Interviewer: The target is a bacterial PadR family transcriptional regulator: MARRLEDLRGSLDLVILKTLSLAPTHGWGIGQRIRQMSSGVLEVNQGSLYPALQRLEKQGLIRSDWGTTDNNRRARYYRLTPSGRRALGDEIDSWERFAEGLGAVLRST

The starting nanobody, numbered sequentially along its chain, is: QLQLVESGGGLVQAGGSMRLSCAASRRIVLNSIGWHRQAPGKQRELVAKIRFDDIYYADSVKGRFTISRDNTKNTVYLQMNSLKVEDTAVYYCAATGPFNIVRQWGQGTQVTVSS

Co-folded model of the target and the binder:
């Protein structure tokens, strides 16, 4: 059962940035990659994806350019900026520290 | 590790203005940043919060306080105008990361409004 990322707004932003860190991608491709990377557990609808892309671009974390898809159609491609890559790294580090702490508590006897 | 340092507090006469700063030790652009305050004998309360363009204000400060941020300086500001004696409190900055689970607090800055 796929879980909608829009229910956790901050997590959607982080997952978008992570997806774009691997390769620049058009909007349709971002949703597809999120589903693939999560083995079908996570899902994003268009009503949440594009507003997230807009706010991330407004903050300078991503940028977009026009490009051509494999089907020779025009699409808006998104990529991380240097600022976006740094922000992603900081938040991943914070999440990993939290996850380690939570794991320690859950394993306590 | 994210650290937050508040500054700008002090003594001000009622009707006056003051600006608080919350400086972060690293990028906070993906965080929700809030100002909280705690008056003597009272529980800590949220005053204002900002995440990207989403801003919240408590009813007691709407129209008088303005929250803003400068991501290039990793700093969030609270502009406080038309200050009242009731605004006297220790003001704390808090940052909340993704999933609304991890929260980091600053040490606080005293704001005292005299009549």

Designer: All structures and binding effects here are computed predictions, not laboratory measurements.

Interviewer: The binder's D54, in CDR2, has no steady contact with the target. Is D54W likely to hurt the interaction?

Designer: Yes, it is predicted to hurt, and the variant has no reliable pose. The parent's contacts don't explain why. The starting design remains the parent sequence, which only an improvement replaces.

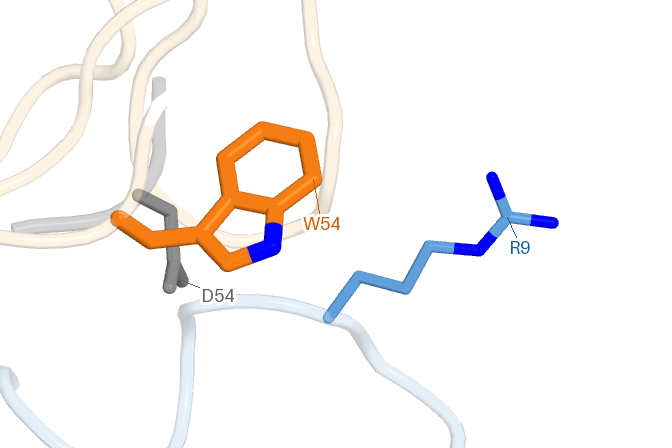
D54W is shown near target R9, with the old side chain gray, the new one orange and the target blue. These views use one predicted model apiece and draw its polar contacts as dashes; the text counts only contacts that most of the models share.

Interviewer: Next door, D53 forms a salt bridge with the target's K58. Is the D53H variant a better binder than the parent sequence?

Designer: No, it is predicted to be poorer. Its placement is uncertain, but histidine is mostly uncharged and probably cannot keep that bridge.

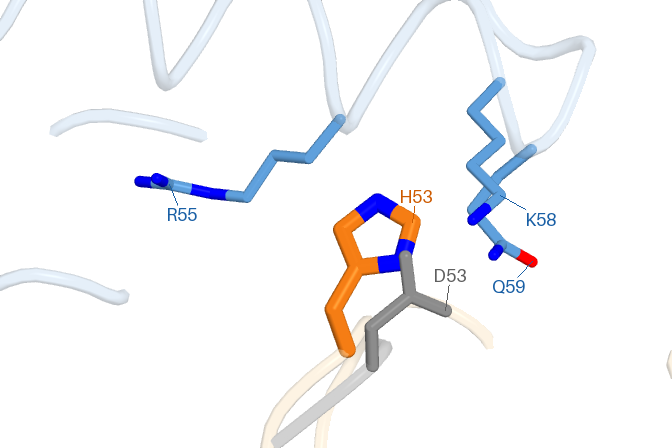
D53H is overlaid on the parent's pose beside target R55, K58 and Q59.

Interviewer: In CDR1, R27 pairs with target D90 while lying against the like-charged R86. Would R27E hurt how the binder sticks?

Designer: Yes, it's predicted to hurt, and no clear pose emerges. Glutamate might suit R86, but it probably turns attraction to D90 into repulsion.

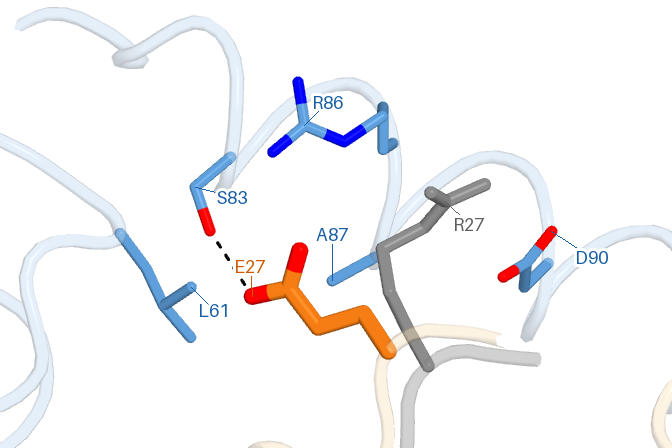
R27E is shown with target R86, A87 and D90.

Interviewer: Binder L30 touches target L17, A87 and E91, binder R51 pairs with D13, and binder F52 rests on D13, R55, L56 and Q59. Are R27S, L30G, R51Q and F52M tolerated together?

Designer: No, predicted affinity falls, with no dependable pose. Losing salt bridges and hydrophobic packing could both matter, but no single change can be blamed.

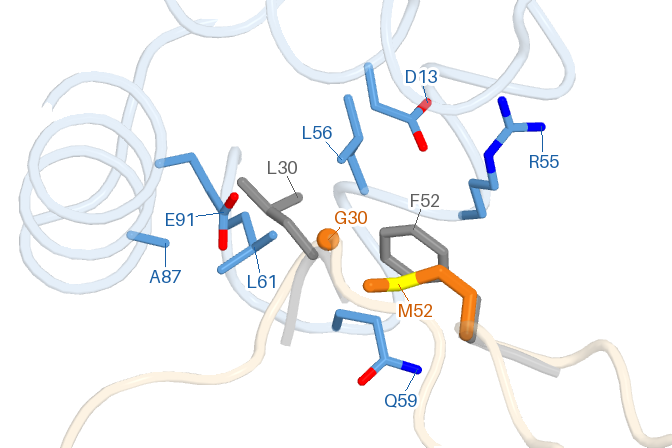
F52M and L30G are overlaid on the parent's pose near target R55, L56, A87 and E91.

Interviewer: R26 in CDR1 lies against target D90, forms a salt bridge with E91 and hydrogen-bonds to S94. Should R26L be avoided?

Designer: Yes, modelled binding drops. The pose is unresolved, but leucine offers neither charge nor hydrogen bonds, which this acidic stretch of helix probably needs.

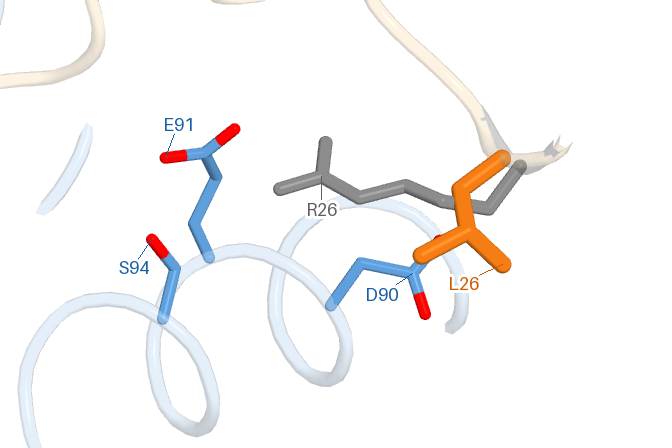
R26L is shown with target D90, E91 and S94.

Interviewer: In CDR3, P98 touches target L14 and E91, V102 touches target F98, and T96 has no stable partner. Does combining R27N, T96S, P98S and V102I reduce affinity?

Designer: Yes, computed affinity decreases, and the binder isn't placed reliably. Losing arginine's charge or proline's rigid ring may be responsible, though the effects can't be separated.

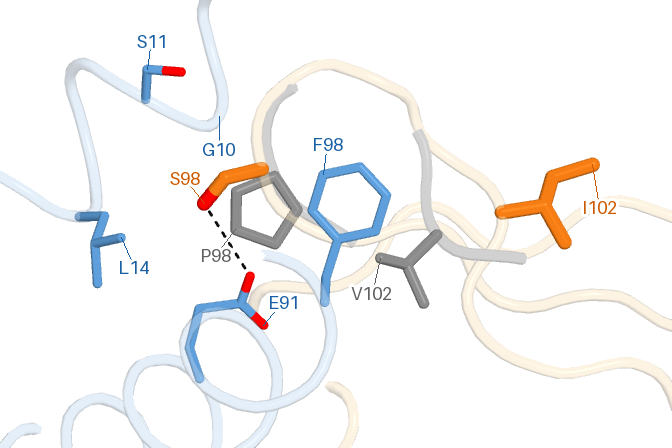
P98S and V102I are shown with target L14, E91 and F98.

Interviewer: The binder's S32, N100 and Q104 make no lasting contacts, while its V102 meets target F98. Are S32T, N100G, V102I and Q104Y together likely to hurt?

Designer: No, they are predicted to help, and all four enter the parent sequence. I102 reaches target W95 as well as F98, Y104 grazes S94, and T32 and G100 have no steady partners. Elsewhere, binder Q1 settles against R97, and binder F52 leaves D13. The larger isoleucine may cover the aromatic patch better, but its contribution isn't isolated.

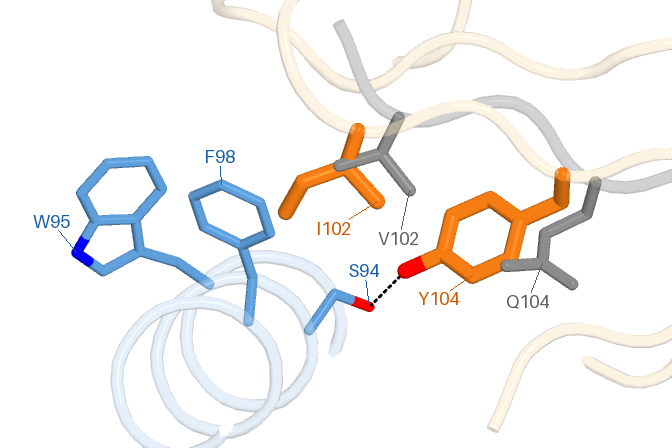
V102I and Q104Y are shown with target S94, W95 and F98.

Interviewer: N31 in CDR1 hydrogen-bonds to target E91. Does N31Y make a better binder than this new parent sequence?

Designer: No, it is predicted to be far poorer, without a credible pose. Tyrosine is probably too large to reproduce asparagine's close-range bond.

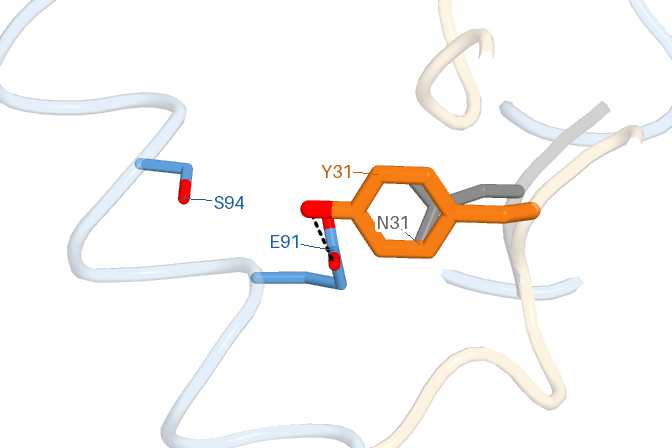
N31Y is shown with target E91 and S94.

Interviewer: I101 in CDR3 leans on target F98. Would I101F hurt binding?

Designer: No, the prediction shows no real effect. Phenylalanine touches both W95 and F98, so there seems to be room for a ring, but isoleucine may already supply enough hydrophobic surface. The parent sequence keeps I101.

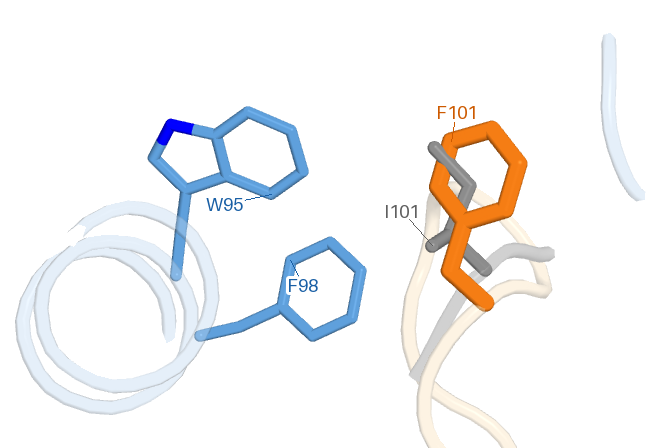
I101F is shown with target W95 and F98.

Interviewer: Back at binder R26, which engages target D90, E91 and S94, is R26H tolerated without loss of affinity?

Designer: No, the predicted loss is large, and the pose is uncertain. Histidine is polar, but probably lacks the reach and steady positive charge to pair with E91.

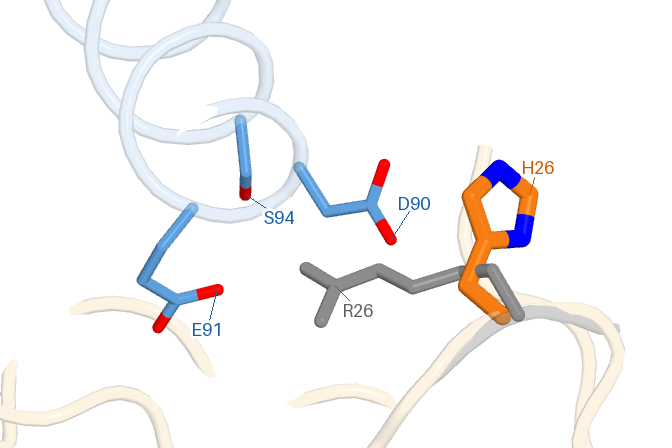
R26H is shown with target D90, E91 and S94.

Interviewer: Binder L30 nestles against target L17, A87 and E91. Should L30R be avoided?

Designer: Yes, modelled binding drops sharply, with no convincing placement. Although E91 is acidic, L17 and A87 make this spot largely nonpolar, and burying a long, charged side chain there is probably costly.

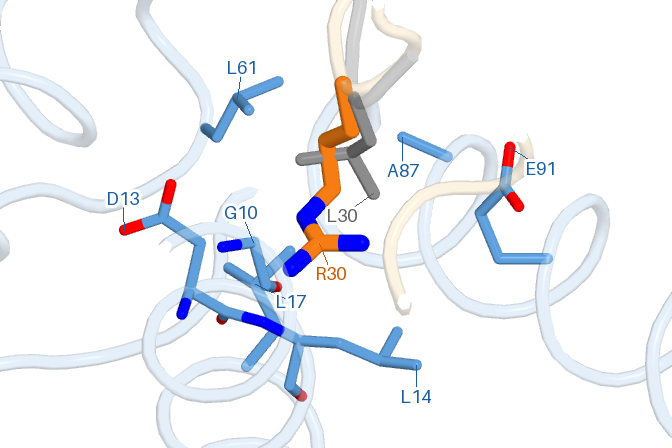
L30R is overlaid on the parent's pose among target L14, L17, A87 and E91.

Interviewer: Binder P98 now sits against target G10, L14 and E91, and shares a backbone hydrogen bond with S11. Does P98Y reduce affinity?

Designer: Yes, computed affinity falls steeply, and no pose is trustworthy. Tyrosine may crowd this close approach, while removing proline may loosen the loop shape that aligns the backbone bond.

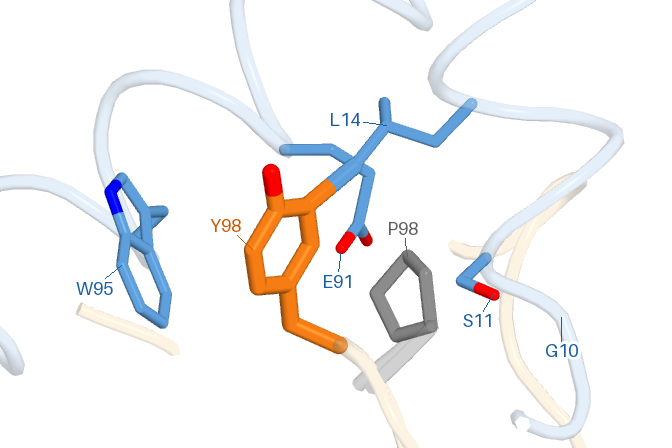
P98Y is shown with target G10, S11, L14 and E91.

Interviewer: Take R27N, N31M, P98S and I101G, where the old residues' target partners include D90, E91, L14 and F98, respectively. Is that likely to hurt?

Designer: Yes, it is expected to hurt, and the new contacts can't be assigned. Charge pairing, hydrogen bonding and packing may all suffer, in unknown shares.

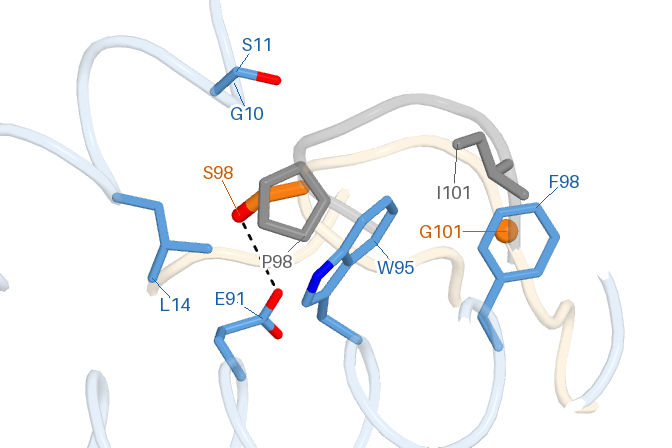
P98S and I101G are shown with target S11, L14, E91 and F98.

Interviewer: R51 in CDR2 forms a salt bridge with target D13 and sits near the target's positive R55. Is the R51Y variant better than the parent sequence?

Designer: Yes, it is predicted to bind far better, and it becomes the parent sequence. Y51 hydrogen-bonds to D13 and lies against target R9 and G10, while binder F52 gains contact with L61. Tyrosine probably succeeds by keeping a partner for D13, adding ring packing and removing the repulsion from R55.

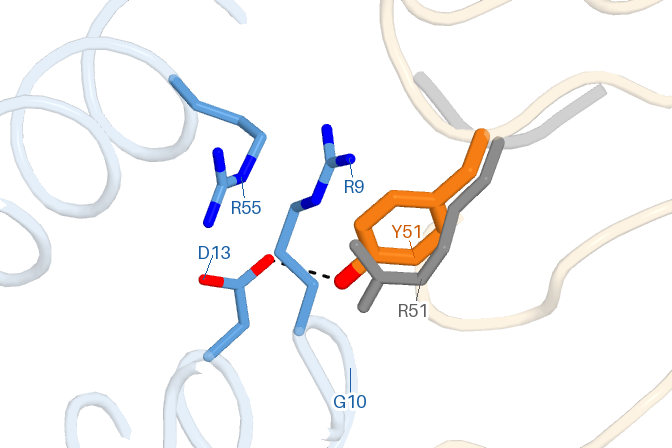
R51Y is shown with target R9, G10, D13 and R55.

Interviewer: Binder R27 still pairs with D90. Its V29 and F52 share the target's Q59 and L61, and its F99 touches S11, L14 and W95. Would R27Y, V29Y, F52Y and F99L together hurt?

Designer: Yes, they're predicted to hurt badly, leaving no well-defined pose. A lost salt bridge, crowding near L61 and reduced aromatic contact with W95 are all plausible causes.

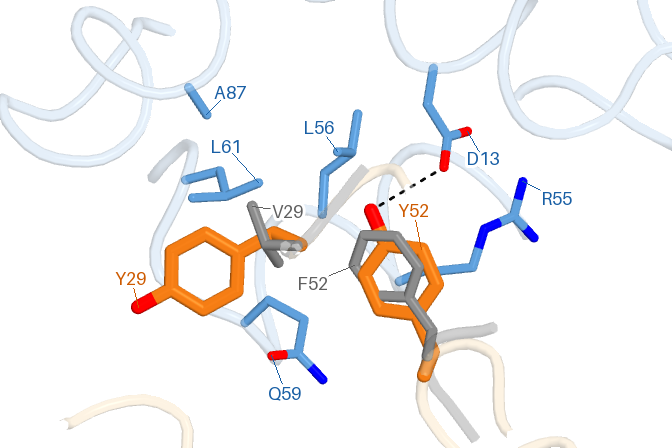
F52Y and V29Y are shown with target R55, L56, Q59 and L61.

Interviewer: Binder R26 retains its contacts with target D90, E91 and S94. Is R26L tolerated in the current parent sequence?

Designer: No, much of the predicted affinity is lost. Leucine only brushes D90, and the bonds to E91 and S94 disappear. Binder R27 gains a backbone hydrogen bond to D90, apparently too little to compensate. As with histidine, this suggests that arginine's length and charge matter.

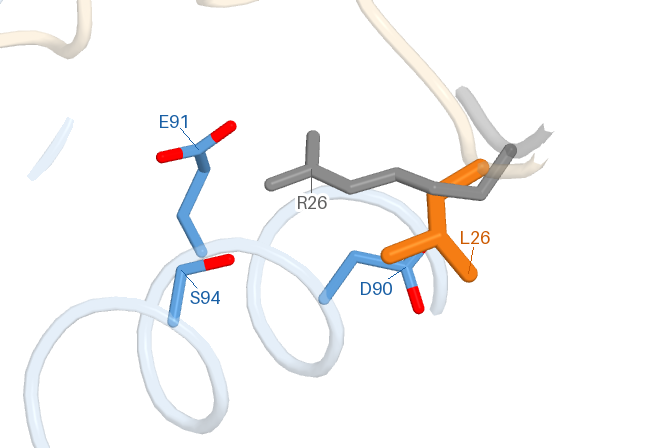
R26L is shown with target D90, E91 and S94.

Interviewer: L30V shortens the binder side chain that meets target L17, A87 and E91. Should it be avoided?

Designer: Yes, computed binding drops greatly, and the placement is unclear. Valine is hydrophobic too, but probably can't reach as far. Together with L30R, this suggests that both size and nonpolar character count.

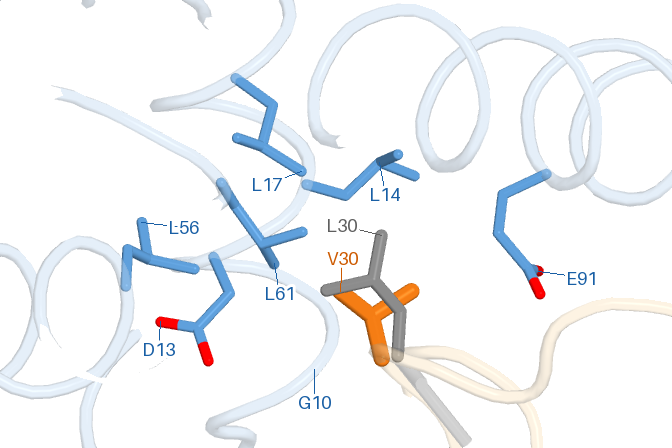
L30V is shown with target L14, L17, L61 and E91.

Interviewer: Binder Y104 only skims target S94. Does Y104Q, which restores the starting residue, reduce affinity?

Designer: No, predicted affinity increases, and the change is kept. Q104 has no steady target contact, and binder Q1 loses its packing against R97, so the contacts don't explain the gain. It does suggest that the earlier four-change variant owes its improvement to something other than tyrosine.

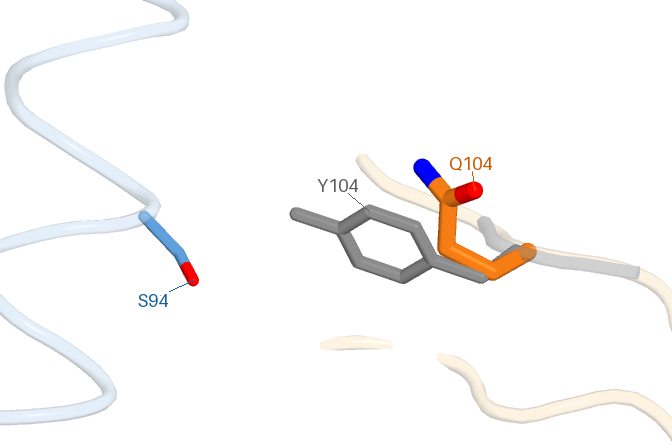
Y104Q is shown with target S94.

Interviewer: Which variant is best overall?

Designer: The one carrying S32T, R51Y, N100G and V102I. It is predicted to bind far better than the start, with moderate confidence in the modelled interface: QLQLVESGGGLVQAGGSMRLSCAASRRIVLNTIGWHRQAPGKQRELVAKIYFDDIYYADSVKGRFTISRDNTKNTVYLQMNSLKVEDTAVYYCAATGPFGIIRQWGQGTQVTVSS

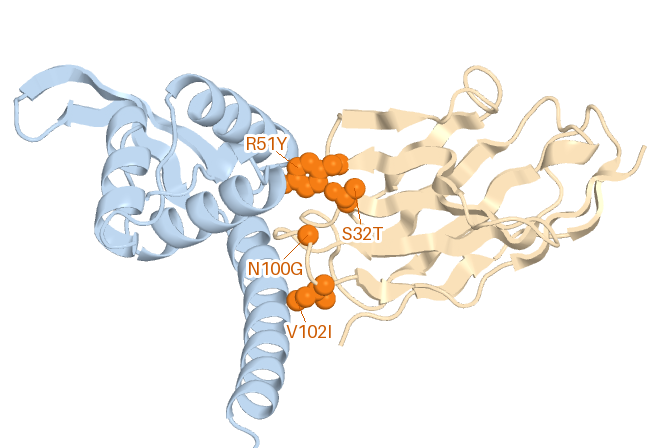
The whole final complex shows the target in pale blue and the binder in pale orange, with side chains that differ from the start as orange spheres.

Interviewer: What does this target want from a binder?

Designer: In CDR1, the predictions favor arginines at 26 and 27 facing the target's acidic E91 and D90, a full-length leucine at 30 against L17 and A87, and a compact hydrogen-bonding asparagine at 31.

In CDR2, they favor a neutral tyrosine at 51 that bonds to target D13, beside the retained F52 on target L56 and L61. Aspartates suit 53 and 54, which pair with target K58 and R9 in the final model. That R9 bridge may explain the D54W result.

In CDR3, they favor proline at 98, close against target G10 and L14, and hydrophobic side chains at 99, 101 and 102 over target W95 and F98. Either isoleucine or phenylalanine serves at 101.

They argue against giving up the charges at binder positions 26, 27 and 53, shortening or charging 30, and placing bulky aromatics at 31, 54 or 98.